The target is a DUF1904 family protein from Eubacteriales: MPHLRVRGMKEEELVEISKDLLDEMVRIIEVPRDHFTLEHVHSTFVYDGQTDANRYPFVDVLWFDRDHLMDEVAKTITSIIKRFDYEDVAVYFTNLKKNQYFENGKHF

The starting antibody Fv has heavy (HC) and light (LC) chains, each numbered sequentially: VH: QVQLVQSGAEVKKPGASVKVSCKASGYSLTYHYIHWVRQAPGQGLEWMGWISLKSGAANYTQMFQGRVTMTRDTSISTAYMEVSRLRSDDTAVYYCARYIYDPDSKEYTVVWGKGTTVTVSS VL: QSALTQPPSASGSPGQSVTISCTGTSSDVGFRGYVSWYQQHPGKAPKLMIYEVSKRPSGVPDRFSGSKSGNTASLTVSGLQAEDEADYYCSSINMFSEWVFGGGTKLTVL

Predicted complex (target, then binder):
Amino acid sequence: MPHLRVRGMKEEELVEISKDLLDEMVRIIEVPRDHFTLEHVHSTFVYDGQTDANRYPFVDVLWFDRDHLMDEVAKTITSIIKRFDYEDVAVYFTNLKKNQYFENGKHF
Amino acid sequence: QVQLVQSGAEVKKPGASVKVSCKASGYSLTYHYIHWVRQAPGQGLEWMGWISLKSGAANYTQMFQGRVTMTRDTSISTAYMEVSRLRSDDTAVYYCARYIYDPDSKEYTVVWGKGTTVTVSS
Amino acid sequence: QSALTQPPSASGSPGQSVTISCTGTSSDVGFRGYVSWYQQHPGKAPKLMIYEVSKRPSGVPDRFSGSKSGNTASLTVSGLQAEDEADYYCSSINMFSEWVFGGGTKLTVL
């Protein structure tokens, strides 16, 4: 189950691309569409006394061991987000450990 | 239309190895994984793991780790599955399969090879 | 390993309906909505009858239907015909993207 967490872009922008983004993630990762979760994080970037002067989309991809896909996933996410003229887009990957993941109070 | 073409039946002795091939034909490399599933006579389906045709990365179920090796040849769109130190209870039909996702229809379906019968007898 | 539990057999007469159950866990059948059903005739590869719990691939008749409640999925075959006599397997993709299968149900048309 991949979880995508997005900050540094507008909620409505993420909503607009969300269907295309999930279509591409299903194609690349080969995980059922409803196994994905997509989260928009409301955030304020702060730099040198100013808010959002250096804001850019930052995507966390949390998944169970798909390291061989990182390059293609990162490039695809970046390409889709850049439809909104962002100059910089960051994608970072975090491998989840099965014994540390709990759902409804239980882990696997 | 995607088809998975498997190699022919094999007869082996205990302790030998067998290598089964699975060629993807009539299709692009849009999808990365070939899954392997076996079925012993009169038994159910048993998932063995997957290999990425693109990267060569493979994942095995714990039952099959140490005896199963999955490889691929991207130039001919072919996945391979090899079982070493064969036992009589490795007698089974070995299938390859892959998911096909159609983003227009949102169909997430599967294509199966016809199977490769491996018989292990002394 | 079989992680999903099916009855070993089911039966019905021509024209009747039969329901086959498939019970898993919260990490597979109970995890989101991906449950599939396969029909297998002797000597043939499995054929996909249902995907995503209740959806039918093109060419599968609508007398095959699927549903799910909690950790249990169901396949219903209505208007039974002789050619429906086969083994039926449920399958899921768990939260780790692993395939899990049921032990199979032999459906007999009486």

All structures and effects on binding are computed predictions, not measurements, and may be mistaken.

## Variant 1: LC p.Arg32Tyr

In CDR-L1, LC Arg32 hydrogen-bonds to the backbone of target Asp34 and rests against Asp34 and His35. Replacing it with tyrosine is predicted to weaken binding greatly, and the starting design remains the incumbent. No reliable binding mode emerges; a rigid ring may be unable to reproduce arginine's flexible reach.

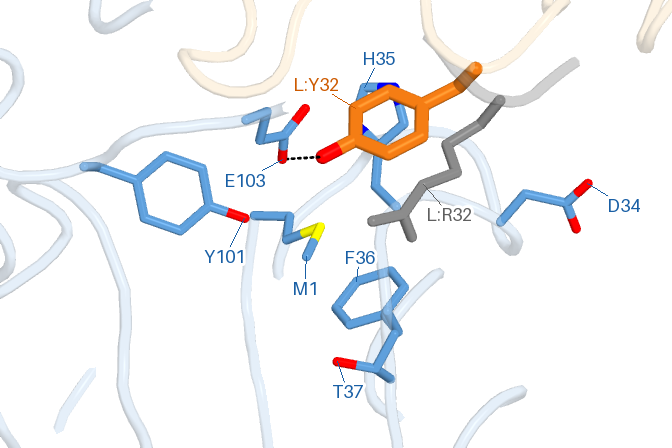
LC p.Arg32Tyr near target Asp34 and His35, with the old side chain gray, the new one orange and target residues blue. The close-ups each come from a single predicted structure, whose polar contacts are dashed; the discussion ignores those that don't recur across predictions.

## Variant 2: HC p.Tyr33Asp

HC Tyr33, in CDR-H1, lies against target Glu30 and His68, hydrogen-bonds to Arg66 and His68, and engages Glu30 through its own backbone. With aspartate, predicted affinity decreases sharply. The complex cannot be modelled confidently, plausibly because the mutation removes the ring and brings a negative charge near Glu30.

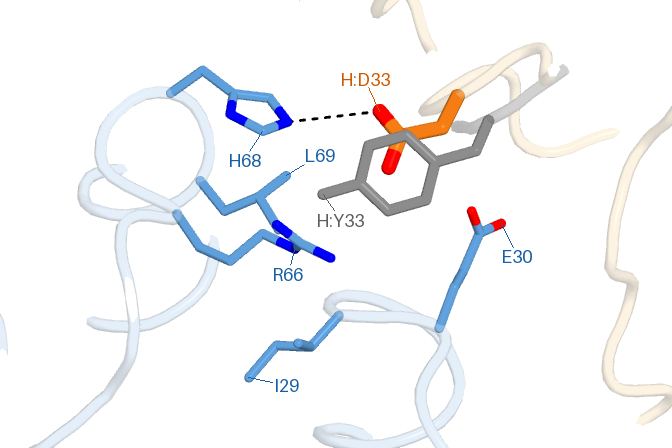
HC p.Tyr33Asp with target Glu30, Arg66 and His68.

## Variant 3: HC p.Tyr31Ile

Nearby, HC Tyr31 leans on target Glu30. Isoleucine is predicted to be harmless but offers no advantage and is not retained. It makes no steady contact itself, while Glu30 gains packing from HC His32 and a salt bridge with HC Arg98. HC His32 also loses its hydrogen bond to target Glu72, so gains and losses may cancel.

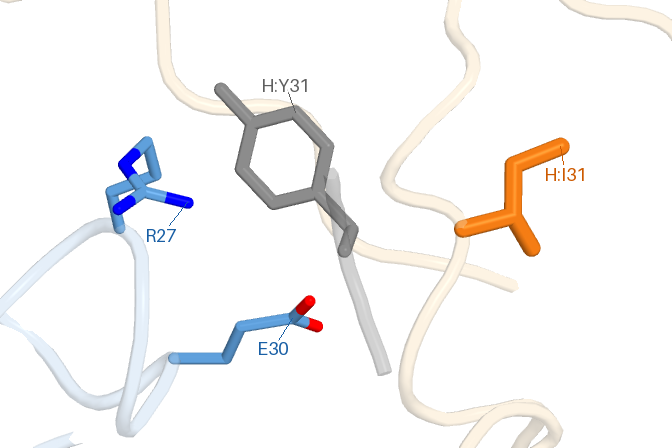
HC p.Tyr31Ile beside target Arg27 and Glu30.

## Variant 4: HC p.His32Phe

HC His32 of CDR-H1 contacts target Ile28 and Leu69, hydrogen-bonding to Glu72 and, through its backbone, to Glu30. The modelled interaction gets much weaker with phenylalanine. The antibody's placement becomes uncertain, which suggests that this site needs histidine's polarity or smaller size.

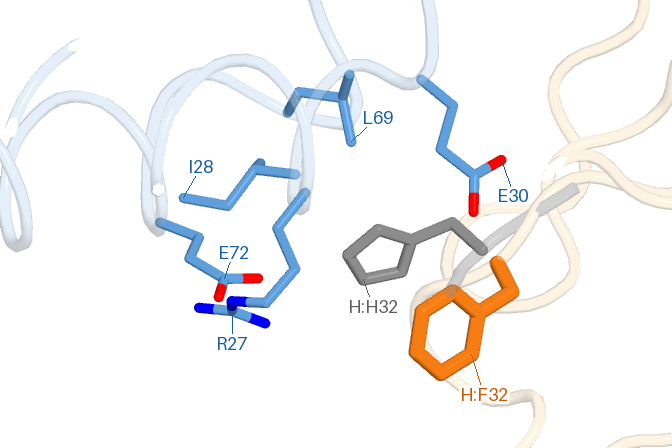
HC p.His32Phe among target Ile28, Glu30, Leu69 and Glu72.

## Variant 5: LC p.Ile93Arg

In CDR-L3, LC Ile93 sits against target Pro32 and His35. Arginine here is predicted to be very harmful. There is no dependable structure to inspect, but a long, charged side chain probably fits poorly where a compact hydrophobic one packed.

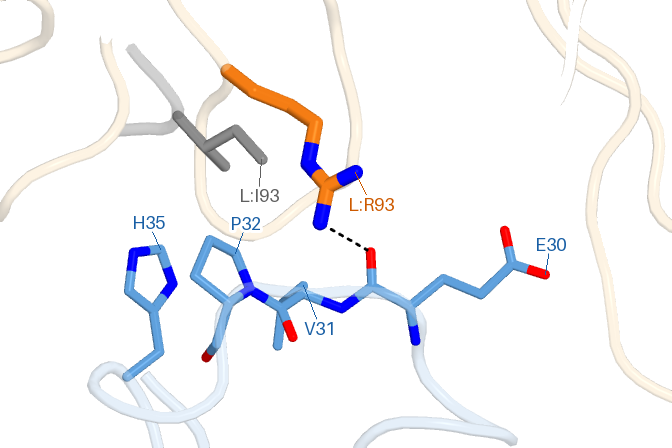
LC p.Ile93Arg beside target Pro32 and His35.

## Variant 6: HC p.Lys54Tyr

HC Lys54, in CDR-H2, forms a salt bridge with Glu72 on a target helix. Predicted affinity falls steeply when tyrosine takes its place. The model settles on no convincing arrangement, and loss of the charge pair is a likely cause.

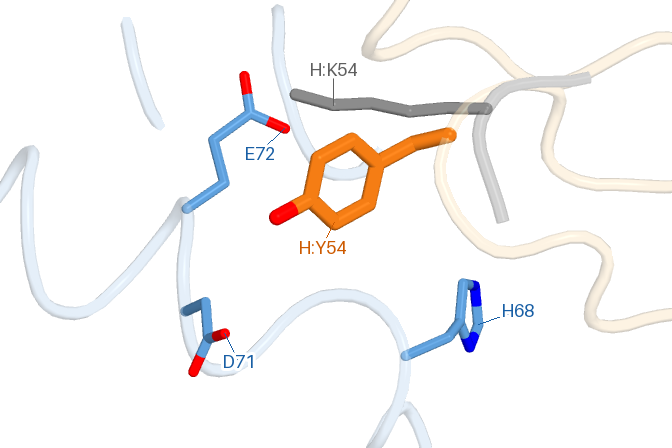
HC p.Lys54Tyr with target His68, Asp71 and Glu72.

## Variant 7: HC p.Tyr99Phe

This mutation removes the hydroxyl from HC Tyr99, a CDR-H3 residue that only grazes target Glu30. It is predicted to strengthen binding, and the variant becomes the incumbent. Phenylalanine touches Glu30 just as lightly, so the contacts do not explain the gain. The ring may simply sit better within the antibody without a polar group.

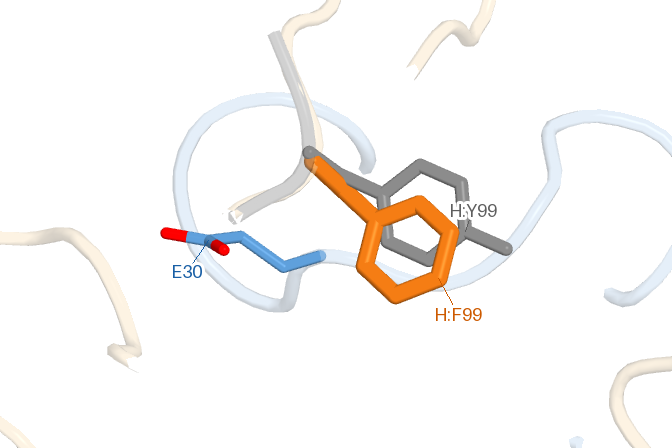
HC p.Tyr99Phe near target Glu30.

## Variant 8: LC p.Phe96Val

LC Phe96, in CDR-L3, nestles against target Phe64, Lys98 and Phe108. With valine, the modelled interaction gets weaker than the new incumbent's. The same partners remain, and LC Asn94 replaces LC Ser27 against Phe108. However, HC Tyr108 loses its hydrogen bond to the target Glu30 backbone, and LC Phe31 leaves target Met1. A smaller side chain may fill this aromatic patch less well and shift the interface.

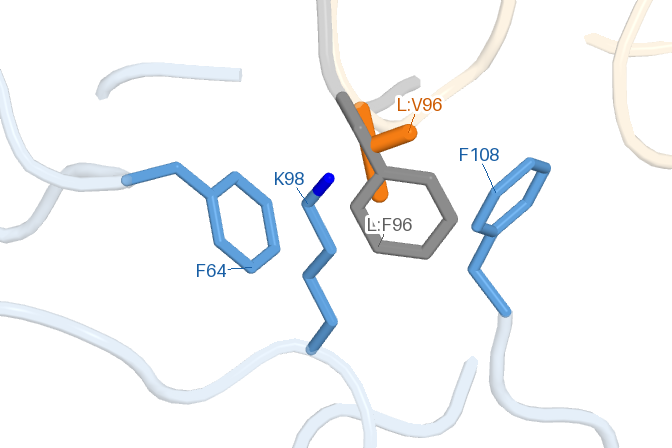
LC p.Phe96Val among target Phe64, Lys98 and Phe108.

## Variant 9: LC p.Ser97Met

In the incumbent, the adjacent LC Ser97 has only marginal contact with target Met1, Val31 and Arg66. Methionine is predicted to weaken binding. It packs against Val31 and Arg66, and HC His32 gains a hydrogen bond to the target Ile28 backbone, but LC Arg32 loses its bond to the target Asp34 backbone. The added bulk may disturb more than it contributes.

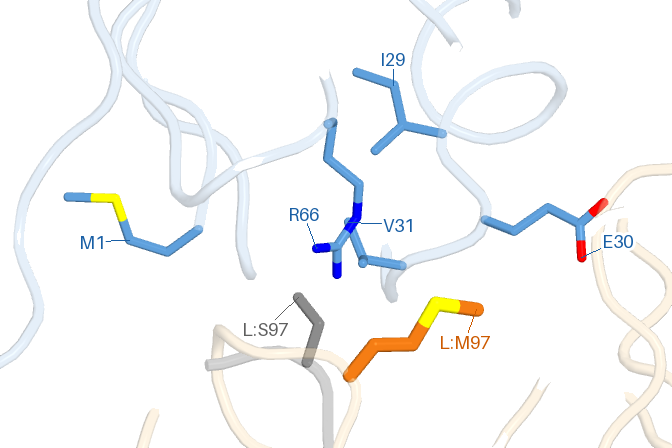
LC p.Ser97Met with target Met1, Val31 and Arg66.

## Variant 10: LC p.Gly33Asn

LC Gly33, in CDR-L1, hydrogen-bonds to target Asp34 through its backbone. Predicted affinity increases with asparagine, which joins HC p.Tyr99Phe in the incumbent. The backbone bond persists, and the new side chain also hydrogen-bonds to Asp34. An amide is a good donor for a carboxylate, which probably accounts for the gain.

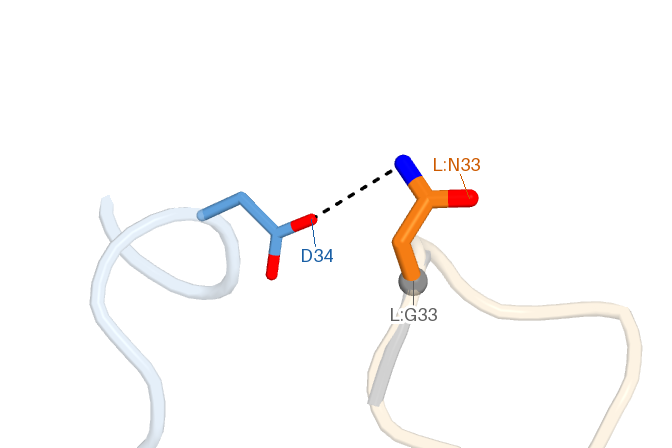
LC p.Gly33Asn beside target Asp34.

## Variant 11: LC p.Met95Ser

LC Met95 of CDR-L3 shares a backbone-to-backbone hydrogen bond with target Met1 and lies against target Tyr101 and Phe108. Serine is predicted to be severely harmful. No trustworthy complex results. Since serine could still offer the backbone bond, the likelier problem is lost hydrophobic packing against the rings.

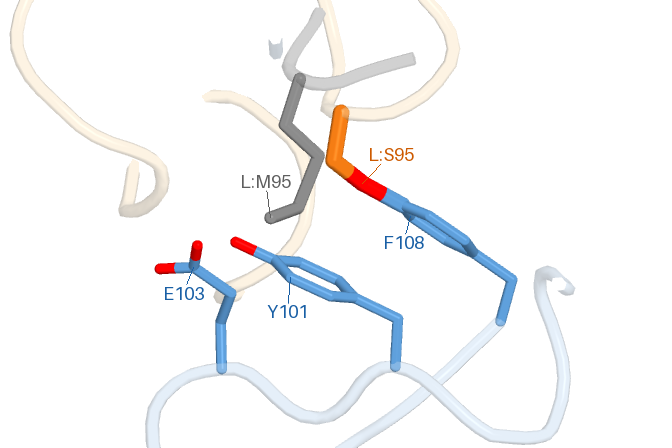
LC p.Met95Ser with target Tyr101, Glu103 and Phe108.

## Variant 12: HC p.Tyr101Phe

In CDR-H3, HC Tyr101 hydrogen-bonds to target Asp23 and Arg33 while resting on Asp23 and Val26. Removing its hydroxyl makes the modelled interaction weaker. Phenylalanine keeps the packing and reaches target Arg27, but the hydrogen bonds disappear, as does contact between HC Lys106 and Arg33. Unlike that of HC Tyr99, this hydroxyl appears to do useful work.

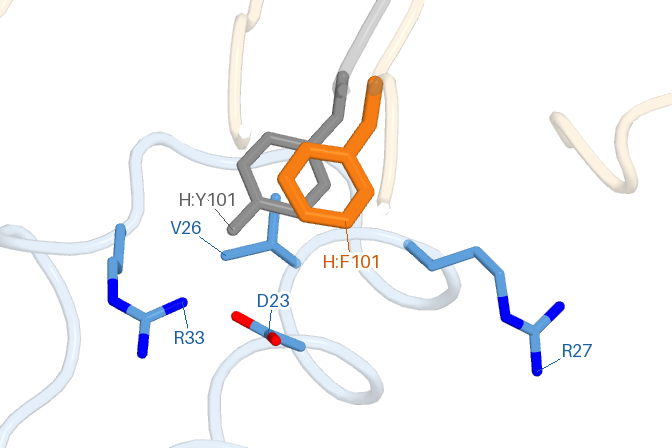
HC p.Tyr101Phe among target Asp23, Val26, Arg27 and Arg33.

## Variant 13: LC p.Arg32Tyr

This mutation recurs on the current incumbent, where LC Arg32 still contacts target Asp34 and His35 and bonds to the Asp34 backbone. Predicted affinity again decreases greatly. Tyrosine preserves the packing but bonds to the target Met1 backbone instead. Although HC Ser55 gains contact with target His68, HC Tyr101 releases target Asp23 and HC Tyr108 loses its bond to the target Glu30 backbone. Both attempts suggest that arginine helps position the wider interface.

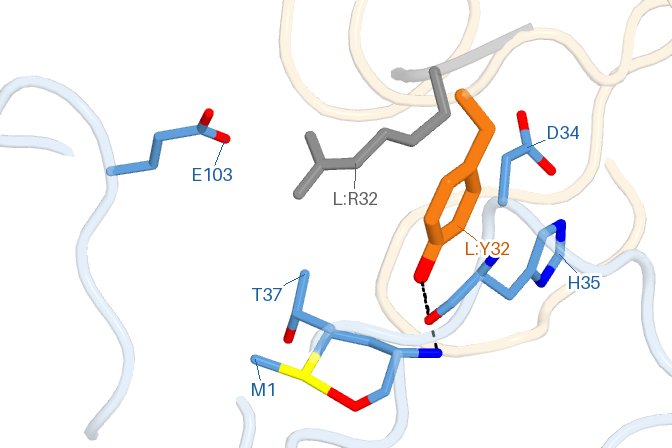
LC p.Arg32Tyr with target Met1, Asp34 and His35.

## Variant 14: LC p.Ser26Pro

LC Ser26, in CDR-L1, merely brushes target Phe108. Proline leaves predicted affinity essentially unchanged, and the incumbent stands. The contact remains faint, consistent with a peripheral position that tolerates a stiffer backbone.

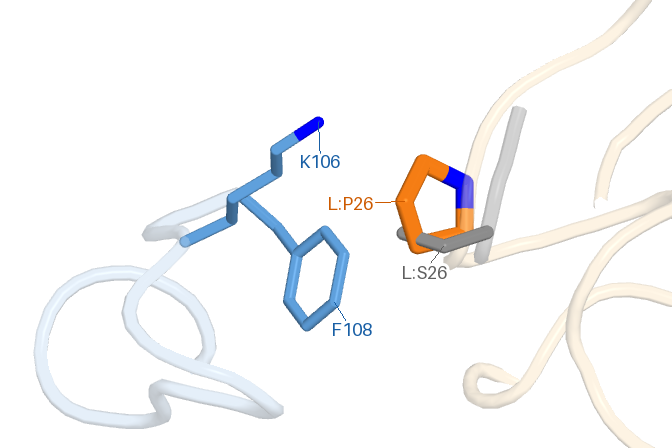
LC p.Ser26Pro near target Lys106 and Phe108.

## Variant 15: LC p.Phe96Asn

Here asparagine replaces the LC Phe96 ring that meets target Phe64, Lys98 and Phe108. The mutation is predicted to weaken binding drastically, and the antibody can no longer be placed reliably. Together with the milder loss from valine, this suggests that both size and hydrophobicity matter.

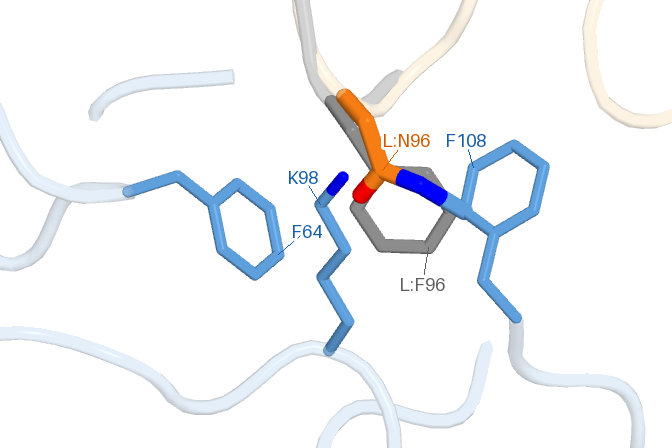
LC p.Phe96Asn among target Phe64, Lys98 and Phe108.

## Variant 16: LC p.Phe31Tyr

LC Phe31, in CDR-L1, touches target Met1 and His35. The modelled interaction is about as strong with tyrosine, which is not carried forward. The ring keeps His35 and trades Met1 for target Glu103, which also forms a salt bridge with LC Arg32. The exchange appears roughly even.

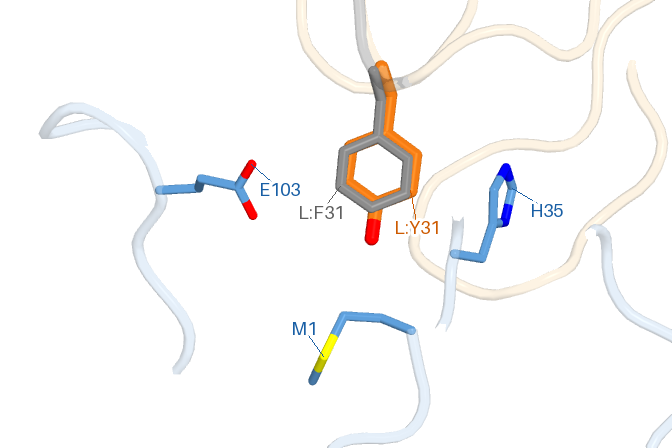
LC p.Phe31Tyr with target Met1, His35 and Glu103.

## The resulting design

The best design carries HC p.Tyr99Phe/LC p.Gly33Asn: VH: QVQLVQSGAEVKKPGASVKVSCKASGYSLTYHYIHWVRQAPGQGLEWMGWISLKSGAANYTQMFQGRVTMTRDTSISTAYMEVSRLRSDDTAVYYCARFIYDPDSKEYTVVWGKGTTVTVSS VL: QSALTQPPSASGSPGQSVTISCTGTSSDVGFRNYVSWYQQHPGKAPKLMIYEVSKRPSGVPDRFSGSKSGNTASLTVSGLQAEDEADYYCSSINMFSEWVFGGGTKLTVL

It is predicted to bind far more strongly than the starting design, with moderate confidence in the modelled interface.

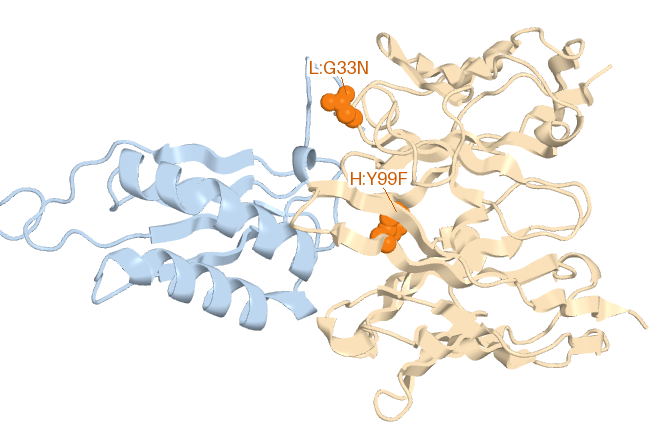
The final complex, with the target pale blue, the binder pale orange and the side chains of HC p.Tyr99Phe/LC p.Gly33Asn as orange spheres.

The predictions favor a binder that surrounds the target's Glu30 to His35 segment. HC His32, HC Tyr33 and the untested HC Tyr108 combine ring packing with hydrogen bonds, LC Ile93 provides compact hydrophobic contact, and LC Arg32 and LC Asn33 supply donors to target Asp34. Further out, they favor a positive HC Lys54 opposite target Glu72, the HC Tyr101 hydroxyl at target Asp23 and Arg33, and large hydrophobic side chains at LC 95 and 96 against the aromatic patch around target Phe108. Phenylalanine is preferred to tyrosine at HC 99, for unclear reasons.

HC 31, LC 26 and LC 31 each tolerate the one replacement tried. The predictions argue against shrinking the hydrophobic anchors, removing paired polar groups, placing charges at HC 33 or LC 93, and adding bulk at LC 97.